The target was a YdhG-like domain-containing protein.

Target sequence: MFTKKGDAAVLAKLRAMPAPYDGIGERLHAIIRENAPGLEPVVRWGLPFYVGGGEDVCYIKPGDTYVAFGFGETVNPAFEEGASMHPIVWNVTALDAETEARIAALVAKAVA

Starting minibinder sequence: SAKRRIRRLVRTRLDLKRRGVASPLELDLYAYRIAYLVYKHYPQFAPPDDDEDLDANAAQRKLIQQISGADAGNSEVAKALA

This is the structural model for those sequences.
Amino acid sequence: MFTKKGDAAVLAKLRAMPAPYDGIGERLHAIIRENAPGLEPVVRWGLPFYVGGGEDVCYIKPGDTYVAFGFGETVNPAFEEGASMHPIVWNVTALDAETEARIAALVAKAVA
Amino acid sequence: SAKRRIRRLVRTRLDLKRRGVASPLELDLYAYRIAYLVYKHYPQFAPPDDDEDLDANAAQRKLIQQISGADAGNSEVAKALA
């Protein structure tokens, strides 16, 4: 069986995107690794996944005009009781400090 | 159930597309979630992990065509979701 594990495998997928999305993808990878270091980066179905405890916690979907970032089926750190919207997948077209901080907080909450 | 959740997402995506009220990016979000759940709960339809040249976006587009597009009438995945 051929299974790509580790930082180099997922970064290869992210770096294949055209600029600026290759940089966005690499920064998202760094944020995930910094805030959830116990997750194992793996390439599955051609996509970067971050797995812990036998569960998909989050994943990155590379694209040409955006990068998608989402959480696994059993992980919902953005859930707020009573909220009218419950997002689980985001299209990322740019990363500013506020967006990075929000993603970091969601990732940290997902593994807490 | 996973089948019911997938069917709901498929119906929602088709409705938004038909009404013209969702951007291509928004439709892609539904497509990504549909593909994720299908691959997880129906792994016989997931692309092989041993394909070094796998184009994940092309595989997703093919899956969506098989579920709700031009190929839906003859697809095994559409039958599984019926």
């Amino acid at each position: 069986m051929f299974t790509k594990k580790g930082d180099a495998a997922v970064l290869a997928k992210l770096r294949a995107m055209p600029a600026p999305y290759d940089g966005i993808g690499e920064r998202l990878h760094a944020i995930i690794r910094e805030n959830a270091p116990g997750l194992e980066p793996v390439v599955r179905w051609g996509l970067p996944f971050y797995v812990g405890g036998g569960e998909d916690v989050c994943y990155i979907k590379p694209g040409d005009t955006y990068v998608a970032f989402g959480f696994g089926e059993t992980v919902n750190p953005a859930f707020e009781e009573g909220a009218s919207m419950h997002p689980i997948v985001w299209n990322v077209t740019a990363l500013d400090a506020e967006t990075e901080a929000r993603i970091a907080a969601l990732v940290a909450k997902a593994v807490a | 159930s996973a089948k019911r959740r997938i069917r709901r997402l498929v119906r929602t995506r088709l409705d938004l597309k038909r009404r013209g009220v969702a951007s291509p990016l928004e439709l892609d979000l539904y497509a990504y979630r549909i593909a994720y759940l299908v691959y997880k709960h129906y792994p016989q339809f997931a692309p092989p992990d041993d394909d070094e040249d796998l184009d994940a976006n092309a595989a997703q587009r093919k899956l969506i065509q098989q579920i709700s597009g031009a190929d839906a009438g003859n697809s095994e995945v559409a039958k599984a979701l019926a």

All structures and binding outcomes here came from computational prediction, and none was measured in an assay.

Tryptophan in place of the binder's Tyr39, with glutamine in place of Glu52, seemed to do little to predicted binding. Either ring at position 39 rested against the target's Trp45, while loop residue 52 traded the target's Phe2 for Lys4. The starting design remained the baseline.

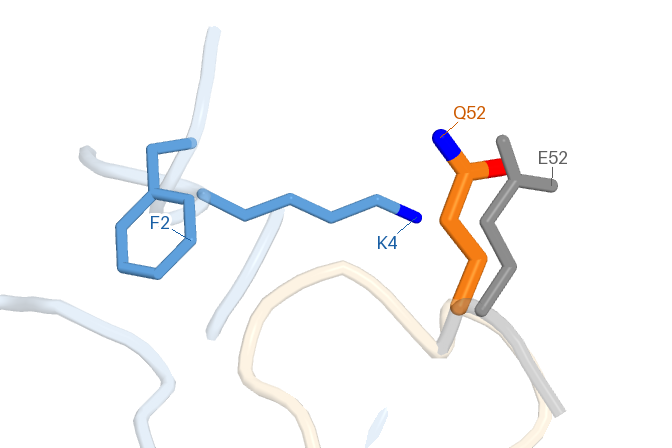
Glutamine in place of Glu52 near the target's Phe2 and Lys4, with the old side chain gray, the new one orange and target residues blue. Each close-up shows one of several predicted models, with close polar atoms joined by dashes; the text counts only contacts that most of the models share.

The binder was next given isoleucine in place of Leu29 and tyrosine in place of Lys40, and its predicted affinity fell sharply. The model could not place this variant reliably. In the baseline's second helix, Leu29 lay against the target's Val89 and Asn91, and Lys40 paired with the target's Glu73, a salt bridge that tyrosine cannot make.

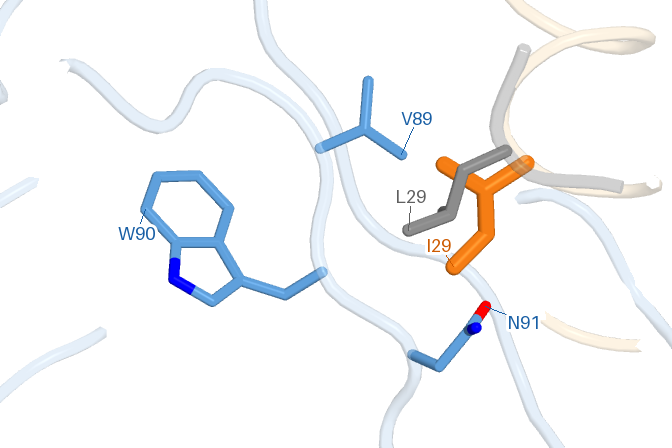
Isoleucine in place of Leu29, overlaid on the baseline pose, with the target's Val89, Trp90 and Asn91.

Glutamine in place of Leu25, valine in place of Ala46 and tryptophan in place of Asp50 appeared highly unfavorable to modelled binding. No dependable pose emerged, leaving the cause open. Leu25 had offered a nonpolar surface to the target's Tyr66, and Ala46 had sat against the target's Trp45, whereas Asp50 had no consistent partner.

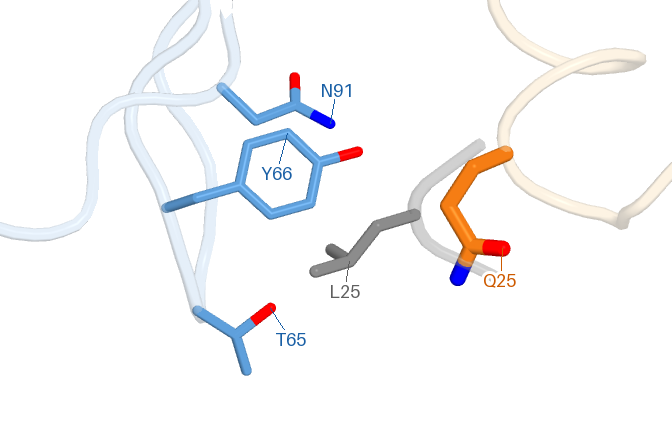
Glutamine in place of Leu25, with the target's Thr65, Tyr66 and Asn91.

Arginine in place of Lys40, with glutamine in place of Asn57, seemed to hurt predicted binding. Arginine kept the salt bridge to the target's Glu73 and added bridges to Glu55 and Asp56. On the binder's third helix, however, the longer glutamine lost Asn57's hydrogen bonds to the target's Lys61 and Pro62 backbone, which may have outweighed that gain.

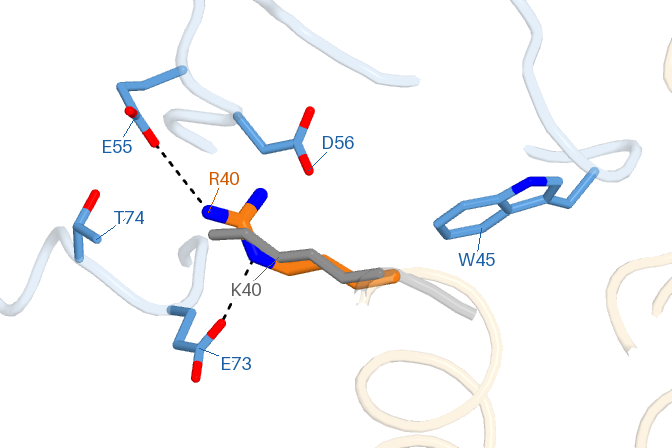
Arginine in place of Lys40, with the target's Trp45, Glu55, Asp56, Glu73 and Thr74.

With serine in place of Leu29, threonine in place of Tyr32 and phenylalanine in place of Tyr39, predicted affinity rose greatly. Ser29 formed hydrogen bonds that leucine's side chain could not, to the target's Asn91 and Val89 backbone. Thr32 gave up tyrosine's contacts with the target's Tyr66 and Ala68 but met Lys61 and Val89, and Phe39 stayed on Trp45. Smaller side chains may have seated the second helix better against the target's strands, though no change was tested alone. This variant became the baseline.

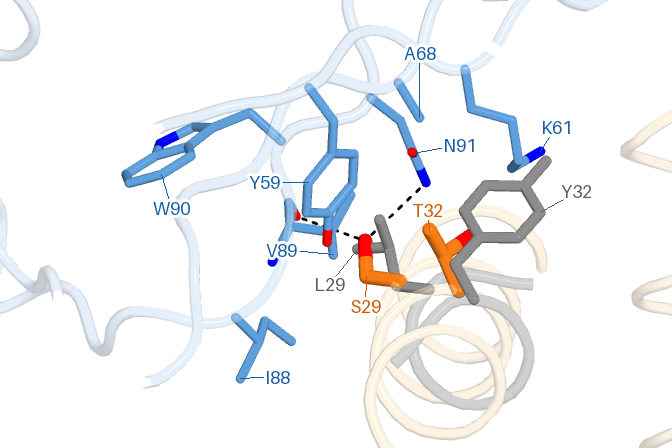
Threonine in place of Tyr32 and serine in place of Leu29, with target residues including Lys61, Ile88, Val89 and Asn91.

Phenylalanine in place of both Tyr36 and Leu37 looked unfavorable to computed binding. Phe36 still nestled among the target's Trp45, Phe49 and Tyr59, but lacked the hydroxyl for tyrosine's hydrogen bonds to Asp56 and the Glu73 backbone. That seemed the likelier cause, since residue 37 touched the target's Glu73 either way.

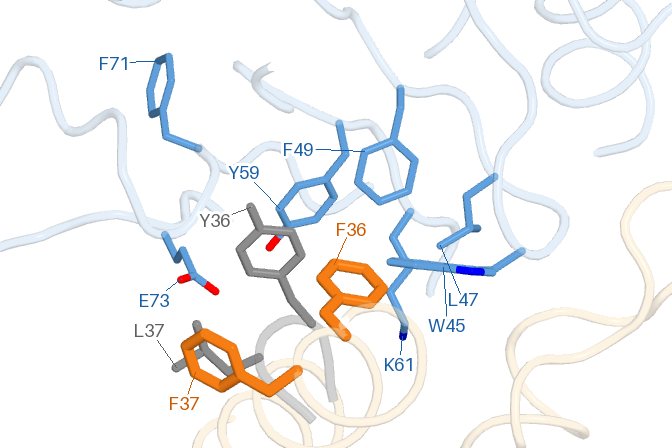
Phenylalanine in place of Tyr36 and Leu37, with target residues including Trp45, Phe49, Tyr59 and Glu73.

Histidine in place of Leu37, tryptophan in place of Phe39 and methionine in place of Pro47 seemed to hurt predicted binding badly. The variant had no trustworthy pose. Tryptophan at 39 had been tolerated earlier, so suspicion fell more on losing Leu37 beside the target's Glu73, or the rigid Pro47 against its Trp45.

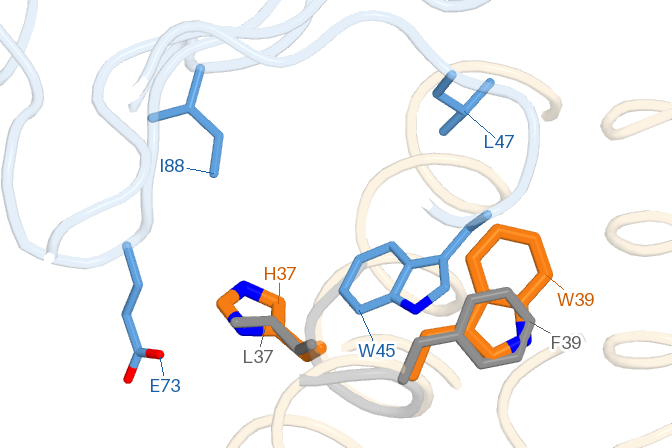
Tryptophan in place of Phe39 and histidine in place of Leu37, with the target's Trp45, Leu47, Glu73 and Ile88.

When the binder received methionine in place of Leu25, asparagine in place of Thr32 and tyrosine in place of Phe39, its predicted affinity dropped. Each new residue kept its predecessor's partners, and Met25 also reached the target's Thr93. The binder's Ser29 and Leu54 lost some contacts, but nothing clearly explained the decline.

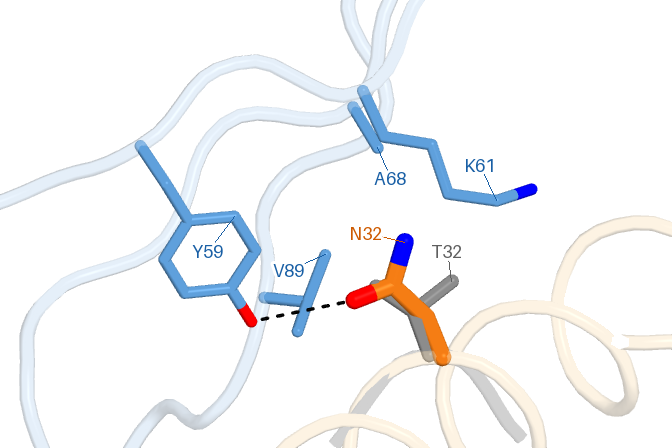
Asparagine in place of Thr32, with the target's Tyr59, Lys61, Ala68 and Val89.

Threonine in place of Asp28, with glutamate in place of Asp49, appeared inconsequential for modelled binding. Thr28 still touched the target's Tyr66 but dropped the hydrogen bond. The longer Glu49 left the target's Met1 for a salt bridge with Lys4 and contacts with Arg44 and Trp45. These effects may have cancelled, and the baseline stood.

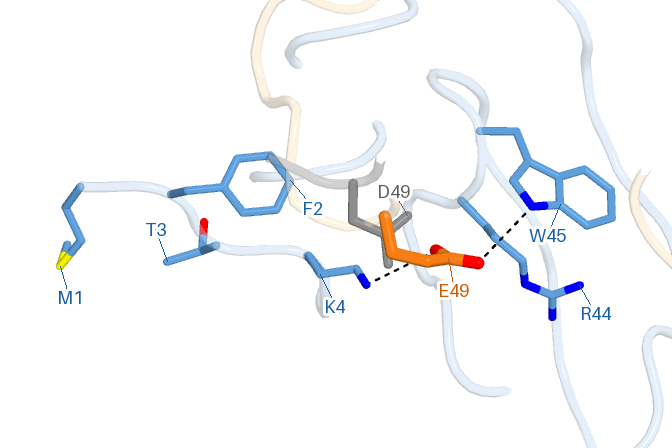
Glutamate in place of Asp49, with target residues including Met1, Lys4, Arg44 and Trp45.

Isoleucine in place of Leu25, with arginine in place of Glu52, seemed to make little difference to predicted binding and was not kept. Ile25 preserved the contacts with the target's Tyr66 and Asn91. Arg52 lost the salt bridge to the target's Lys4 but retained a backbone hydrogen bond to Lys13, suggesting that charge mattered little here.

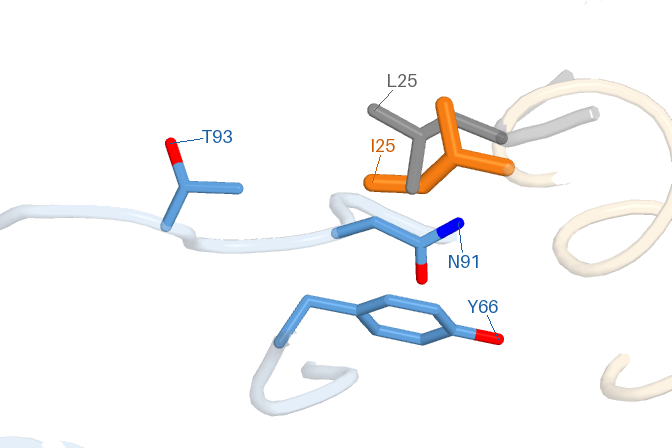
Isoleucine in place of Leu25, with the target's Tyr66, Asn91 and Thr93.

The binder then took tyrosine in place of Arg5 and serine in place of Asp49, and its predicted affinity rose. Position 5, on the first helix, exchanged a salt bridge with the target's Glu73 for packing against Ala78 and Phe79. The binder's Arg8 and Leu9 also engaged Phe79, and Arg8 reached the target's Glu81. Ser49 only grazed the target's Phe2, so the new helix contacts probably supplied the gain. This variant became the baseline.

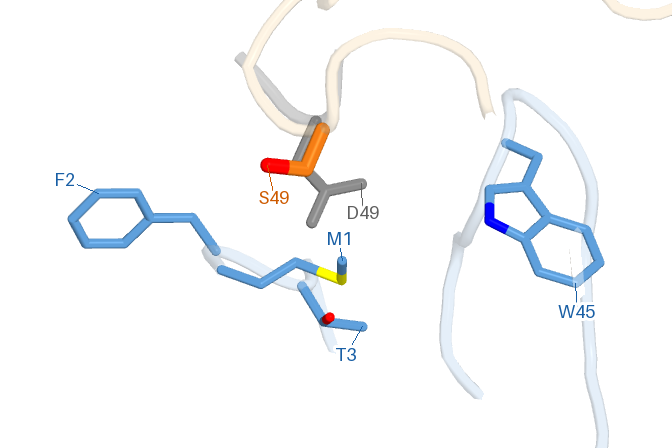
Serine in place of Asp49, with the target's Met1, Phe2, Thr3 and Trp45.

Leucine in place of Tyr36, with tryptophan in place of Gln60, looked strongly unfavorable to computed binding. Leu36 still touched the target's aromatic pocket but could not supply tyrosine's hydrogen bonds, and Trp60 lost glutamine's bond to the target's Lys61. The binder shifted, and its first helix lost contacts with the target's Ala78 and Phe79.

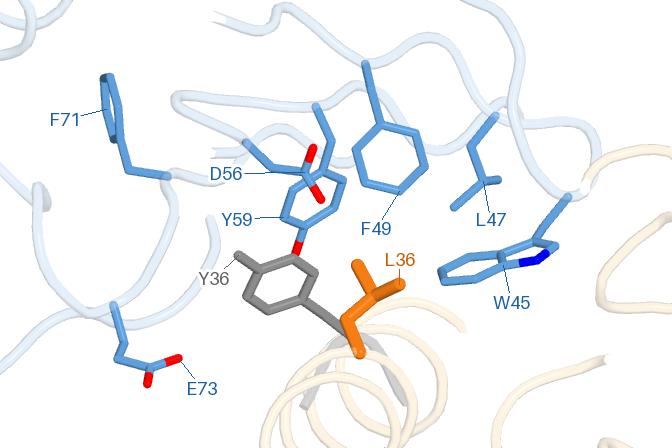
Leucine in place of Tyr36, with target residues including Trp45, Phe49, Asp56 and Tyr59.

Asparagine in place of Arg8, with aspartate in place of both Tyr36 and Leu54, seemed to do great harm to predicted binding. The pose became too uncertain to read. Arg8 had bonded to the target's Phe79 backbone, and Tyr36 and Leu54 had both lain against its Trp45. Carboxylates probably suited that largely nonpolar surface poorly.

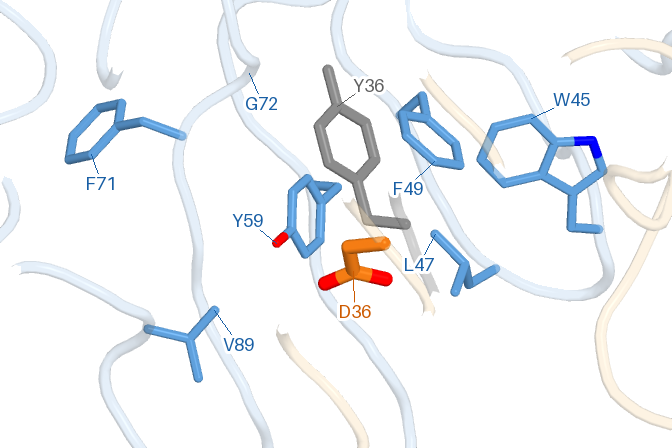
Aspartate in place of Tyr36, overlaid on the baseline pose, with target residues including Trp45, Leu47, Phe49 and Tyr59.

With phenylalanine in place of Tyr5 and valine in place of both Pro47 and Asp53, predicted affinity fell steeply. Val47 kept touching the target's Trp45, and Val53 settled against its Lys13. Phe5, however, found no stable partner, and the binder's Arg8 and Leu9 left the target's Phe79. An aromatic ring alone was perhaps insufficient, although no hydrogen bond from Tyr5 had been seen.

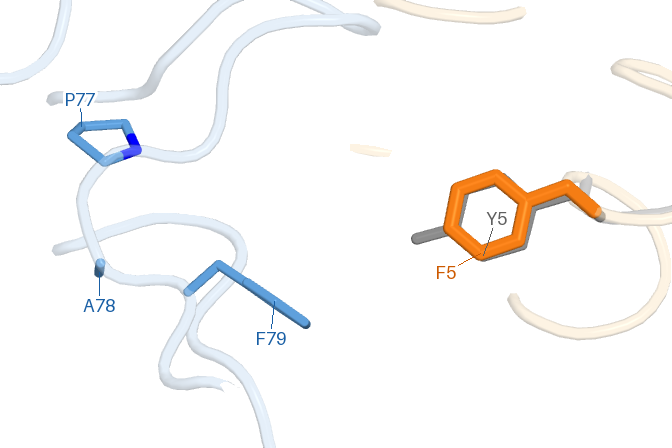
Phenylalanine in place of Tyr5, with the target's Pro77, Ala78 and Phe79.

Asparagine in place of Tyr5, phenylalanine in place of Tyr30 and tyrosine in place of Phe39 appeared unfavorable to modelled binding. Phe30 stayed against the target's Ile88 but lost the hydrogen bond to His86, while Tyr39 remained on Trp45. The small, polar Asn5 made no lasting contact, and the first helix again let go of the target's Phe79.

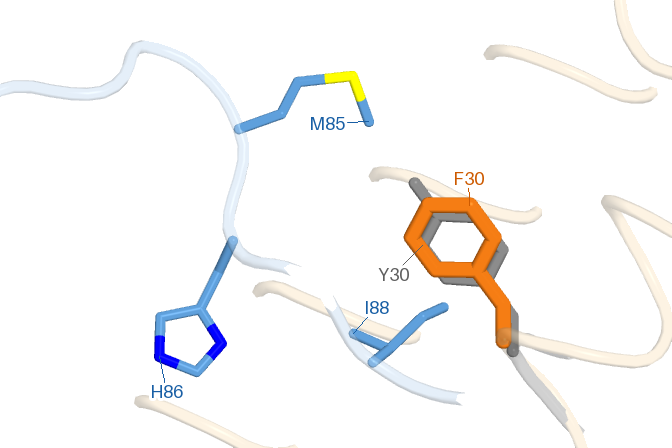
Phenylalanine in place of Tyr30, with the target's Met85, His86 and Ile88.

Isoleucine in place of Tyr5, tyrosine in place of Ser49 and leucine in place of Ala56 seemed to hurt predicted binding severely. Tyr49 gained contacts with the target's Arg44 and Trp45, and the bulkier Leu56 traded the target's Gly46 for Lys61. Ile5 did not hold the target's Phe79, nor did Arg8 or Leu9. That recurring loss suggested that tyrosine anchored the first helix.

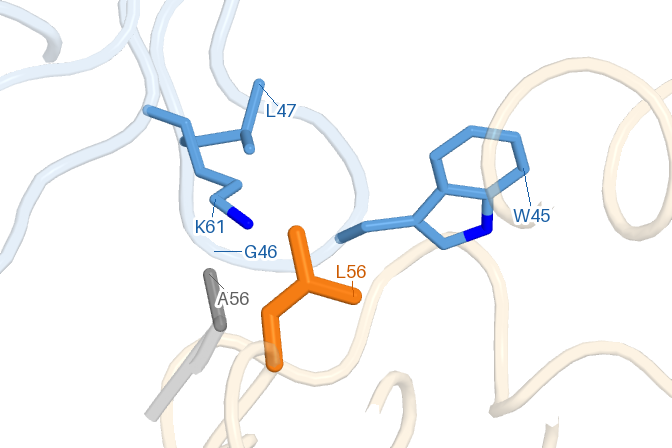
Leucine in place of Ala56, with the target's Trp45, Gly46, Leu47 and Lys61.

The best design was the last baseline, carrying Tyr5, Ser29, Thr32, Phe39 and Ser49. It had a confidently modelled interface and was predicted to bind far better than the start.

Final sequence: SAKRYIRRLVRTRLDLKRRGVASPLELDSYATRIAYLVFKHYPQFAPPSDDEDLDANAAQRKLIQQISGADAGNSEVAKALA

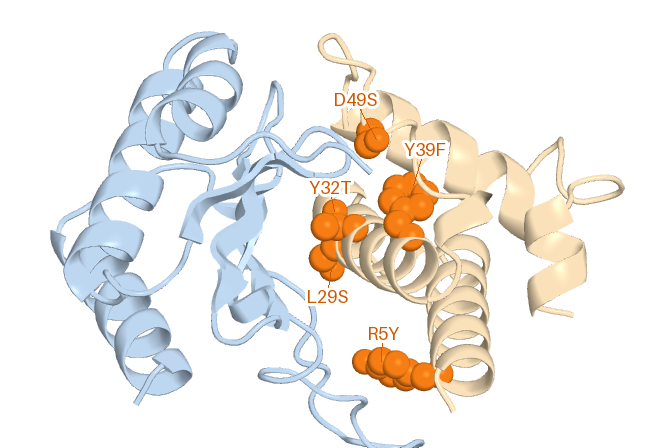
The whole final complex, with the target pale blue, the binder pale orange and side chains differing from the start as orange spheres.

The predictions favored tyrosine at binder position 36, with its ring among the target's Trp45, Phe49 and Tyr59 and its hydroxyl available to Asp56 and the Glu73 backbone. They also favored tyrosine at 5, which, with Arg8 and Leu9, held the target's Phe79 loop. Small polar residues at 29 and 32 suited the surface near the target's Val89 and Lys61. Nonpolar binder residues at 39, 46, 47 and 54 surrounded Trp45, and another at 25 covered the target's Tyr66. The binder's Lys40 supplied a positive charge for Glu73, while its Asn57 and Gln60 offered hydrogen bonds to Lys61. Positions 49 and 52 looked more tolerant.

Although changes were always tested in combination, the predictions argued against replacing either key tyrosine, even with phenylalanine, against putting acids beside the target's Trp45, and against giving up established hydrogen bonds for extra salt bridges or bulk.